# Designing a minibinder against a cyclic phosphodiesterase-like protein

How can a small helical protein grip a surface where exposed hydrocarbon lies among charged and polar groups? It has to cover the greasy parts while leaving the charges either paired or in water. That is the problem posed by this site on a cyclic phosphodiesterase-like protein from Bacteria division WOR-3.

Target sequence: MYYKKEVYSLWLMPTGRTRDDLQRLIVDLSKKHSTPRFEPHVTLIGEIQSPVSELKSKTEKLATLIEPLEIKLREVAYLNQFFRCMFIKAEKTKALMNARSIACTELAQDNDKNYMPHLSLMYGDLALSTKLGVIQEIGKELAVDFGITDFHLYYTGGQPIEWHPVLRVRLGC

Starting binder, 75 residues: PLTDAEKEAYMLLQELYILADNGDYDIDEEVIAHLSPEELDIMIRLAERLIPTASPAKRRIYEAILAALRRRRAQ

A model of the two together, with the target as the first chain:
């Protein structure tokens, strides 16, 4: 059994006002429902088990292969899964799915056929009636578009409060 | 107007739709496994009502879910 201290995730993150607005929503929902807080992000590849120095080097190389792209969020959805409790689905654009495919190849990670790009609003094990109430409050549609010009590599080997950035690298350079 | 049971069944049906739309058809049996016969019957009726009004793409997904619900109901 291995120790999980070398686990990272490759994230696509909003910036500016879009980031601030999404962060405010996440914090407000966390306060109302006593659930974990986290930074707004779309996971490109999650739970990468690798020494950080090797992963940083591979991520820097990967960034040279990927052009800036757009994330399109529209539908608020939910699953009975702790880390997908309430989220906004990201459109599977050609650019995003190509970036996912290249990233999986370059980082030697399995490209799960069930990959579902999304931006989480809440984590937790909430009752369906509570989730319905949240949707009634915030709406079933949250149209948010933002550009991605950087990769963000985060330590994600522990609880959300322990998550932190370890690399930010510009795309297409 | 929907009963409380129908509202819960609708929410579960939408969860199954998200999984199936993402291509995750095999895991819907795990979600379904804990449903009572009464809950399955409600889910089946809701899916049957949604199919005629769904777009062609959504219809295929709901038809796959309906087939899974019926398989579970029949055991």
């Amino acid at each position: 059994m291995y120790y999980k201290k070398e686990v990272y995730s490759l994230w696509l993150m909003p910036t500016g006002r879009t980031r601030d607005d999404l962060q405010r929503l996440i914090v407000d929902l966390s306060k109302k429902h006593s659930t974990p807080r986290f930074e707004p992000h779309v996971t490109l590849i999650g739970e990468i088990q690798s020494p950080v120095s090797e992963l940083k080097s591979k991520t820097e190389k990967l960034a040279t292969l990927i052009e800036p792209l757009e994330i399109k969020l529209r539908e608020v959805a939910y699953l009975n899964q702790f880390f997908r409790c309430m989220f906004i689905k990201a459109e599977k654009t050609k650019a995003l799915m190509n970036a996912r495919s290249i990233a999986c190849t370059e980082l030697a990670q399995d490209n799960d056929k069930n990959y579902m790009p999304h931006l989480s609003l809440m984590y937790g094990d909430l009752a369906l009636s509570t989730k319905l109430g949240v949707i009634q409050e915030i709406g079933k549609e949250l149209a948010v578009d933002f550009g991605i010009t950087d990769f963000h590599l985060y330590y994600t080997g522990g609880q959300p409060i322990e998550w932190h950035p370890v690399l930010r690298v510009r795309l297409g350079c | 107007p929907l009963t409380d049971a129908e509202k819960e069944a609708y929410m579960l049906l939408q969860e199954l739709y998200i999984l199936a739309d993402n291509g995750d058809y095999d895991i819907d049996e795990e979600v379904i496994a804990h449903l009572s016969p009464e809950e399955l019957d409600i889910m089946i009726r809701l899916a049957e009502r949604l199919i005629p009004t769904a777009s062609p793409a959504k219809r295929r997904i709901y038809e796959a879910i309906l087939a899974a619900l019926r398989r579970r109901r029949a055991q």

Every structure and every change in binding described here is computed, and none is measured.

At the start, the binder's first helix supplies most of the interface. Binder M11 rests against target Y78, L128, K131 and L132, while binder E15, I18 and L19 gather around target L79. Further along, binder D21, N22 and D24 make polar contacts with target K89, K92 and N114.

Each mutant is compared with the parent, meaning the best design so far. All substitutions are in the binder.

## I27N

Is I27N expected to increase the binder's affinity for the target?

Result: Yes, an increase is expected. Position 27 lies in the second helix, where neither isoleucine nor the more polar asparagine keeps steady contact with the target, so the contacts do not explain the gain. This mutant becomes the parent.

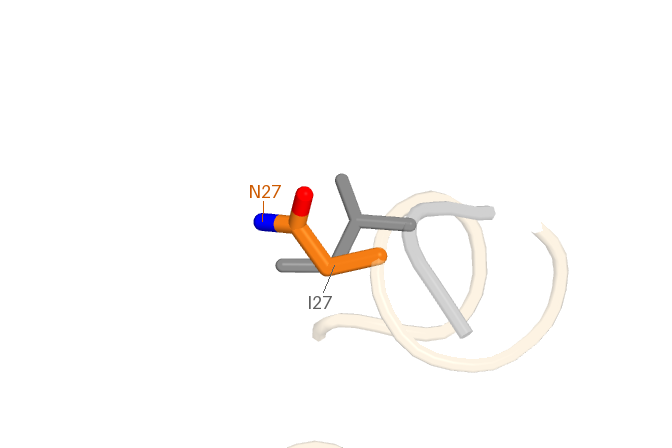
Close-up of I27N, with no target residue near enough to draw; in the close-ups, old side chains are gray, new ones orange and target residues blue. These views use one predicted model apiece and draw its polar contacts as dashes; only those that persist from model to model count as bonds in the text.

## E8L and Q14D

Are E8L and Q14D worth making together?

Result: Probably, since a gain in binding is predicted. Both sit in the first helix. Binder E8 only grazes target L128, whereas leucine packs against L128 and S129, plausibly covering more nonpolar surface. Binder Q14 just brushes target Y78, whereas aspartate packs against it, hydrogen-bonds to it and forms a salt bridge with target K140.

There are apparent costs. The aspartate lies near the like charge of target E75, binder M11 loses a backbone hydrogen bond to Y78, and binder D24 no longer packs against target N114. Neither substitution can be credited alone, and both carry forward.

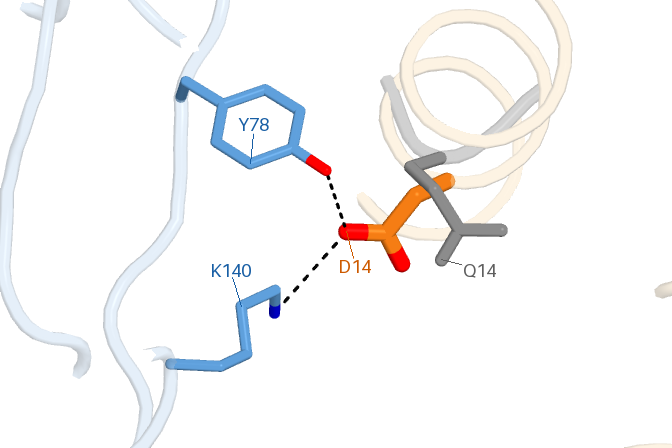
Close-up of Q14D with target Y78 and K140.

## M11L

Is M11L a favourable change for binding?

Result: No, it is predicted to be highly unfavourable. The parent's methionine reaches from the first helix to target Y78, L128, K131 and L132, but the mutant has no reliable placement on the target. Leucine is also hydrophobic, so the likely issue is shape: it is shorter, branched and less adaptable. The parent keeps M11.

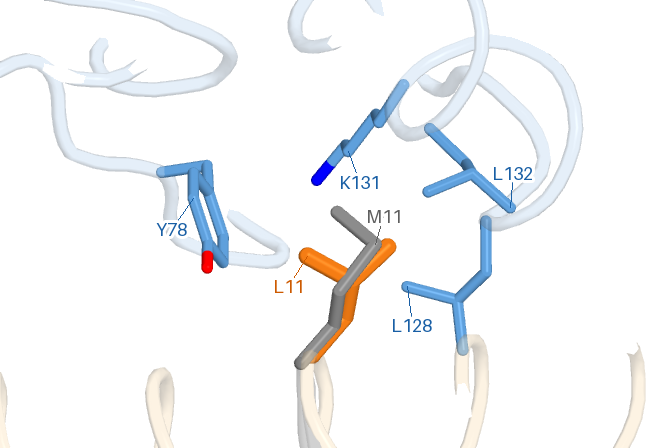
Close-up of M11L with target Y78, L128, K131 and L132.

## L19N and N27F

Do L19N and N27F strengthen or weaken the complex?

Result: They are predicted to weaken it greatly. In the parent, L19 in the first helix packs against target L79, and N27 in the second skims target Q81. The mutant's binding arrangement is uncertain. Trading a leucine pairing for a polar amide may be costly, but the bulky phenylalanine could also be responsible. Neither is kept.

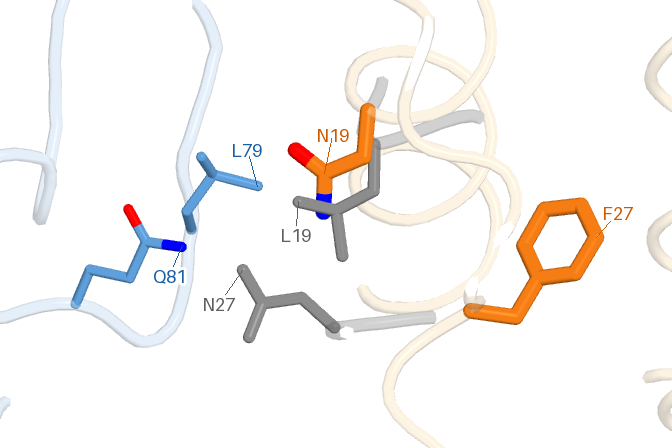
Close-up of L19N and N27F with target L79 and Q81.

## E15F

Should we expect E15F to raise affinity?

Result: No, a large decrease is expected. Midway along the first helix, the parent's glutamate packs against target L79 and hydrogen-bonds to the backbone of target N80. With phenylalanine, no convincing complex emerges. A rigid ring with no polar tip may fit poorly beside this target loop, and E15 stays.

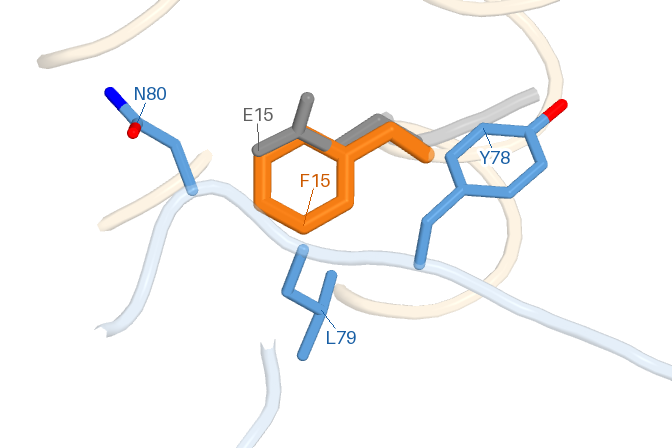
Close-up of E15F with target Y78, L79 and N80.

## I18A and D24N

Is the pairing of I18A and D24N worth it?

Result: Probably not, as binding is predicted to fall sharply. The parent's I18, in the first helix, covers target A77 and L79, while its loop residue D24 makes only glancing contact with target N114. The mutant cannot be placed with confidence. Alanine removes most of a hydrophobic side chain and asparagine removes a charge, and either could matter. The parent is unchanged.

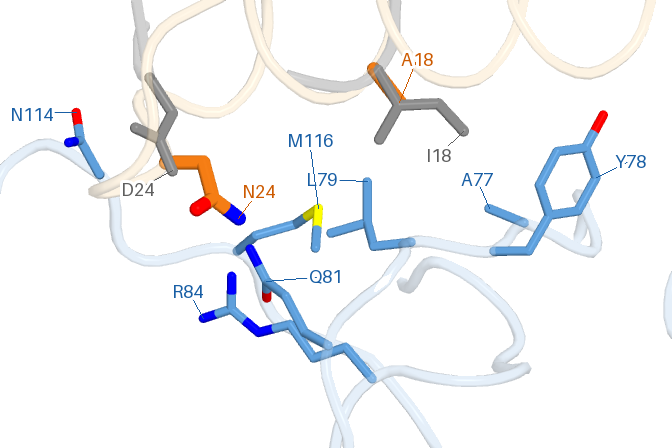
Close-up of I18A and D24N with target residues including A77, L79, R84 and N114.

## E15Q

Would you call E15Q favourable?

Result: No, the prediction is unfavourable. Glutamine packs against target Y78, but lacks glutamate's contact with target L79 and its hydrogen bond to the target N80 backbone. The two side chains are nearly the same size, which suggests that the charged tip matters. The substitution is dropped.

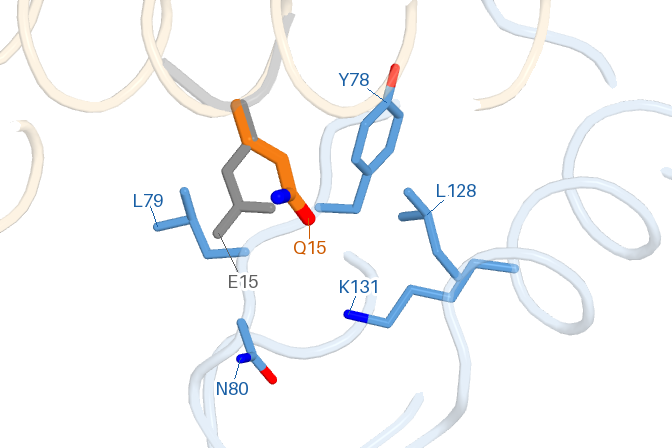
Close-up of E15Q with target residues including Y78, L79 and N80.

## E15L

Does E15L make the complex stronger or weaker?

Result: Much weaker, by prediction. Leucine might seem a natural partner for target L79, but it cannot replace glutamate's hydrogen bond to target N80, and the mutant finds no dependable binding position. A hydrophobic neighbour is apparently not enough reason to remove a polar group. The parent retains E15.

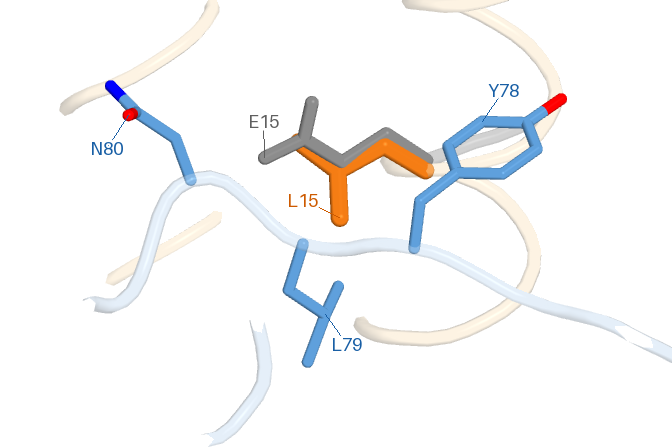
Close-up of E15L with target Y78, L79 and N80.

## L8F

Is L8F expected to improve affinity?

Result: No, a steep drop is expected. The parent's leucine lies against target L128 and S129 on a target helix, whereas the phenylalanine mutant has no trustworthy fit. The ring is hydrophobic too, but may be too large or too flat for this spot. L8 remains.

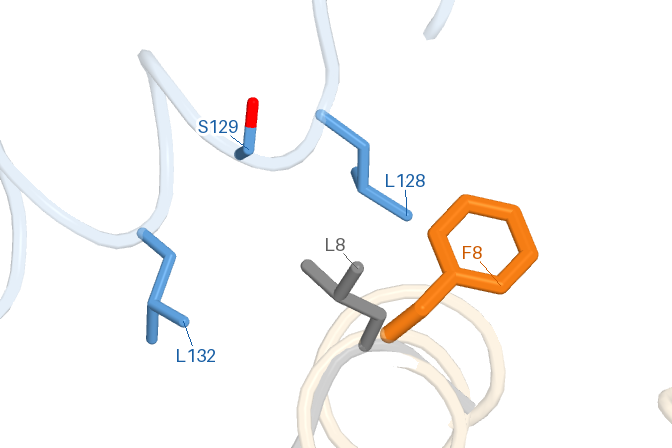
Close-up of L8F with target L128, S129 and L132.

## D24E

What about D24E: is it worth making?

Result: Probably, yes, with a large gain in binding predicted. From the loop after the first helix, aspartate scarcely reaches target N114. Glutamate packs against N114 and forms a salt bridge with target R84. The charge is unchanged, so the benefit probably comes from the extra methylene carrying it within reach of the arginine. This mutant becomes the parent.

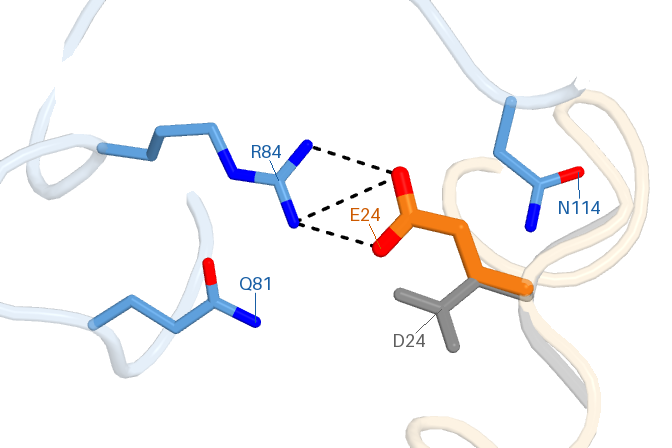
Close-up of D24E with target Q81, R84 and N114.

## L8Q

Is L8Q a favourable change?

Result: No, it is computed to be unfavourable. Glutamine still packs against target L128 but loses leucine's contact with target S129. Together with L8F, this suggests that the position suits a nonpolar side chain of moderate size. The parent keeps L8.

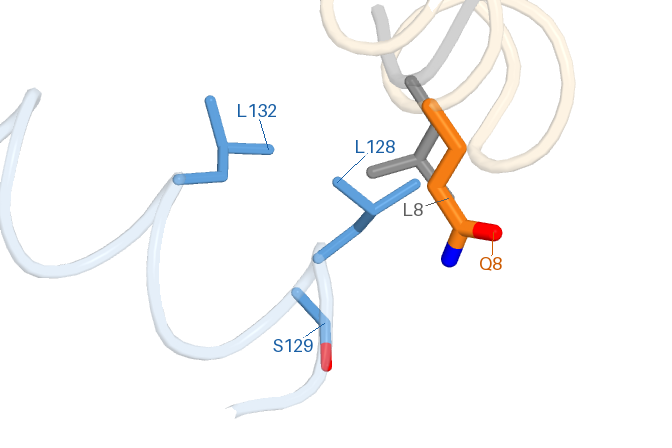
Close-up of L8Q with target L128, S129 and L132.

## E15I

Does E15I strengthen or weaken the complex?

Result: It is predicted to weaken it severely. In the current parent, E15 packs against target Y78 and L79, while the isoleucine mutant has no credible docked arrangement. This parent no longer shows the hydrogen bond to target N80, so that bond cannot be the whole explanation for glutamate's advantage. A flexible stem that packs while its charged tip stays hydrated would fit all the replacements so far. E15 stays.

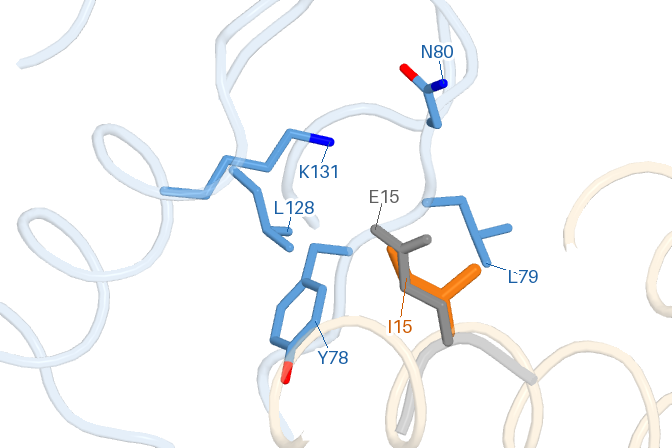
Close-up of E15I with target residues including Y78, L79 and N80.

## M11L and I18T

Are M11L and I18T together expected to increase affinity?

Result: No, a large decrease is expected. The modelled binder moves elsewhere. Position 11 leaves target Y78, L128, K131 and L132 for P165, V166 and L167, while position 18 trades packing on target A77 and L79 for a hydrogen bond to K56. New contacts need not mean a better design. M11L already fares badly alone, so threonine's share is unknown. Neither is kept.

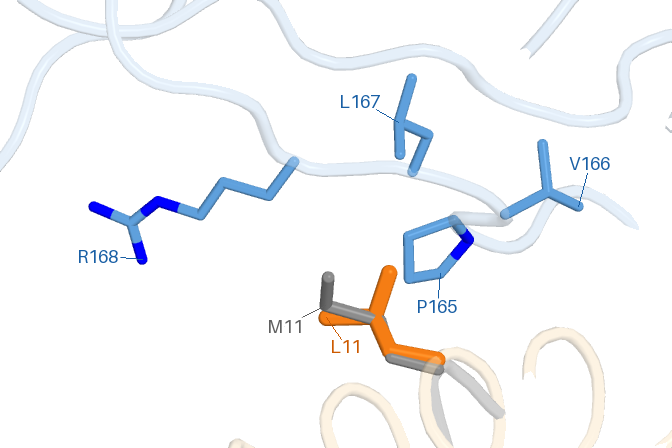
Close-up of M11L with target P165, V166, L167 and R168.

## M11L and E15Q

Is it worth combining M11L with E15Q?

Result: Probably not, because binding is predicted to fall a long way. Binder L11 keeps methionine's contacts with target Y78, L128 and L132 but misses K131. Binder Q15 packs against target Y78 and L79, just as glutamate does. So small a change in contacts hardly explains the size of the loss, although each substitution also does poorly alone in an earlier parent. Both are dropped.

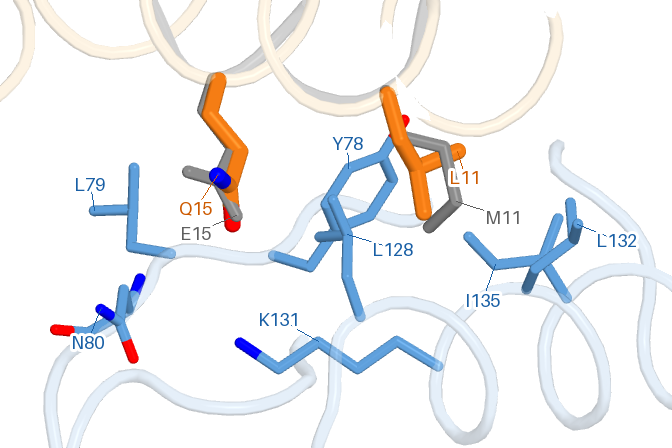
Close-up of M11L and E15Q with target residues including Y78, L79, L128, K131 and L132.

## L8F and D14H

Do L8F and D14H favour binding?

Result: No, the pair is predicted to be very unfavourable. The parent's L8 packs against target L128 and S129, and its D14 engages target Y78 and K140. The mutant's position on the target is unresolved. Histidine would relieve the like-charge clash with target E75 but forfeit the salt bridge. Since L8F is damaging alone, histidine cannot be judged separately. The parent stands.

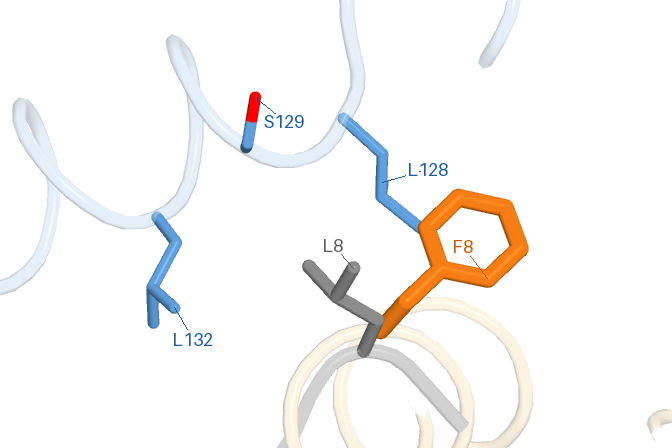
Close-up of L8F with target L128, S129 and L132.

## What this target wants from a binder

The best design is the D24E mutant, which also carries E8L, Q14D and I27N. It is predicted to bind far better than the starting design, through a confidently modelled interface.

Final sequence: PLTDAEKLAYMLLDELYILADNGEYDNDEEVIAHLSPEELDIMIRLAERLIPTASPAKRRIYEAILAALRRRRAQ

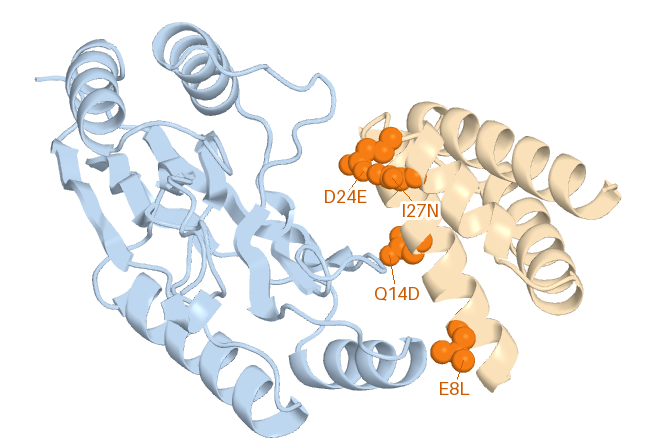
The final complex, with the target pale blue, the binder pale orange and the side chains that differ from the start as orange spheres.

The predictions favour a first helix whose nonpolar side chains match the target's shape. Leucine at binder position 8 and flexible methionine at 11 cover the patch around target L128, with binder K7 and L12 packing alongside. Binder I18 and L19 cover target L79, though their replacements are tested only in pairs.

Around this core, the predictions favour well-placed acids. Binder E15 lies across target Y78 and L79, D14 pairs with target K140, D21 with target K89, and E24 with target R84, where the longer acid does much better. Binder N22 adds hydrogen bonds to target K92 and N114. Asparagine is preferred to isoleucine at binder position 27, for no evident reason at the interface.

The changes to avoid, as modelled, are phenylalanine or glutamine at position 8, leucine at 11, and glutamine or a hydrophobic residue at 15.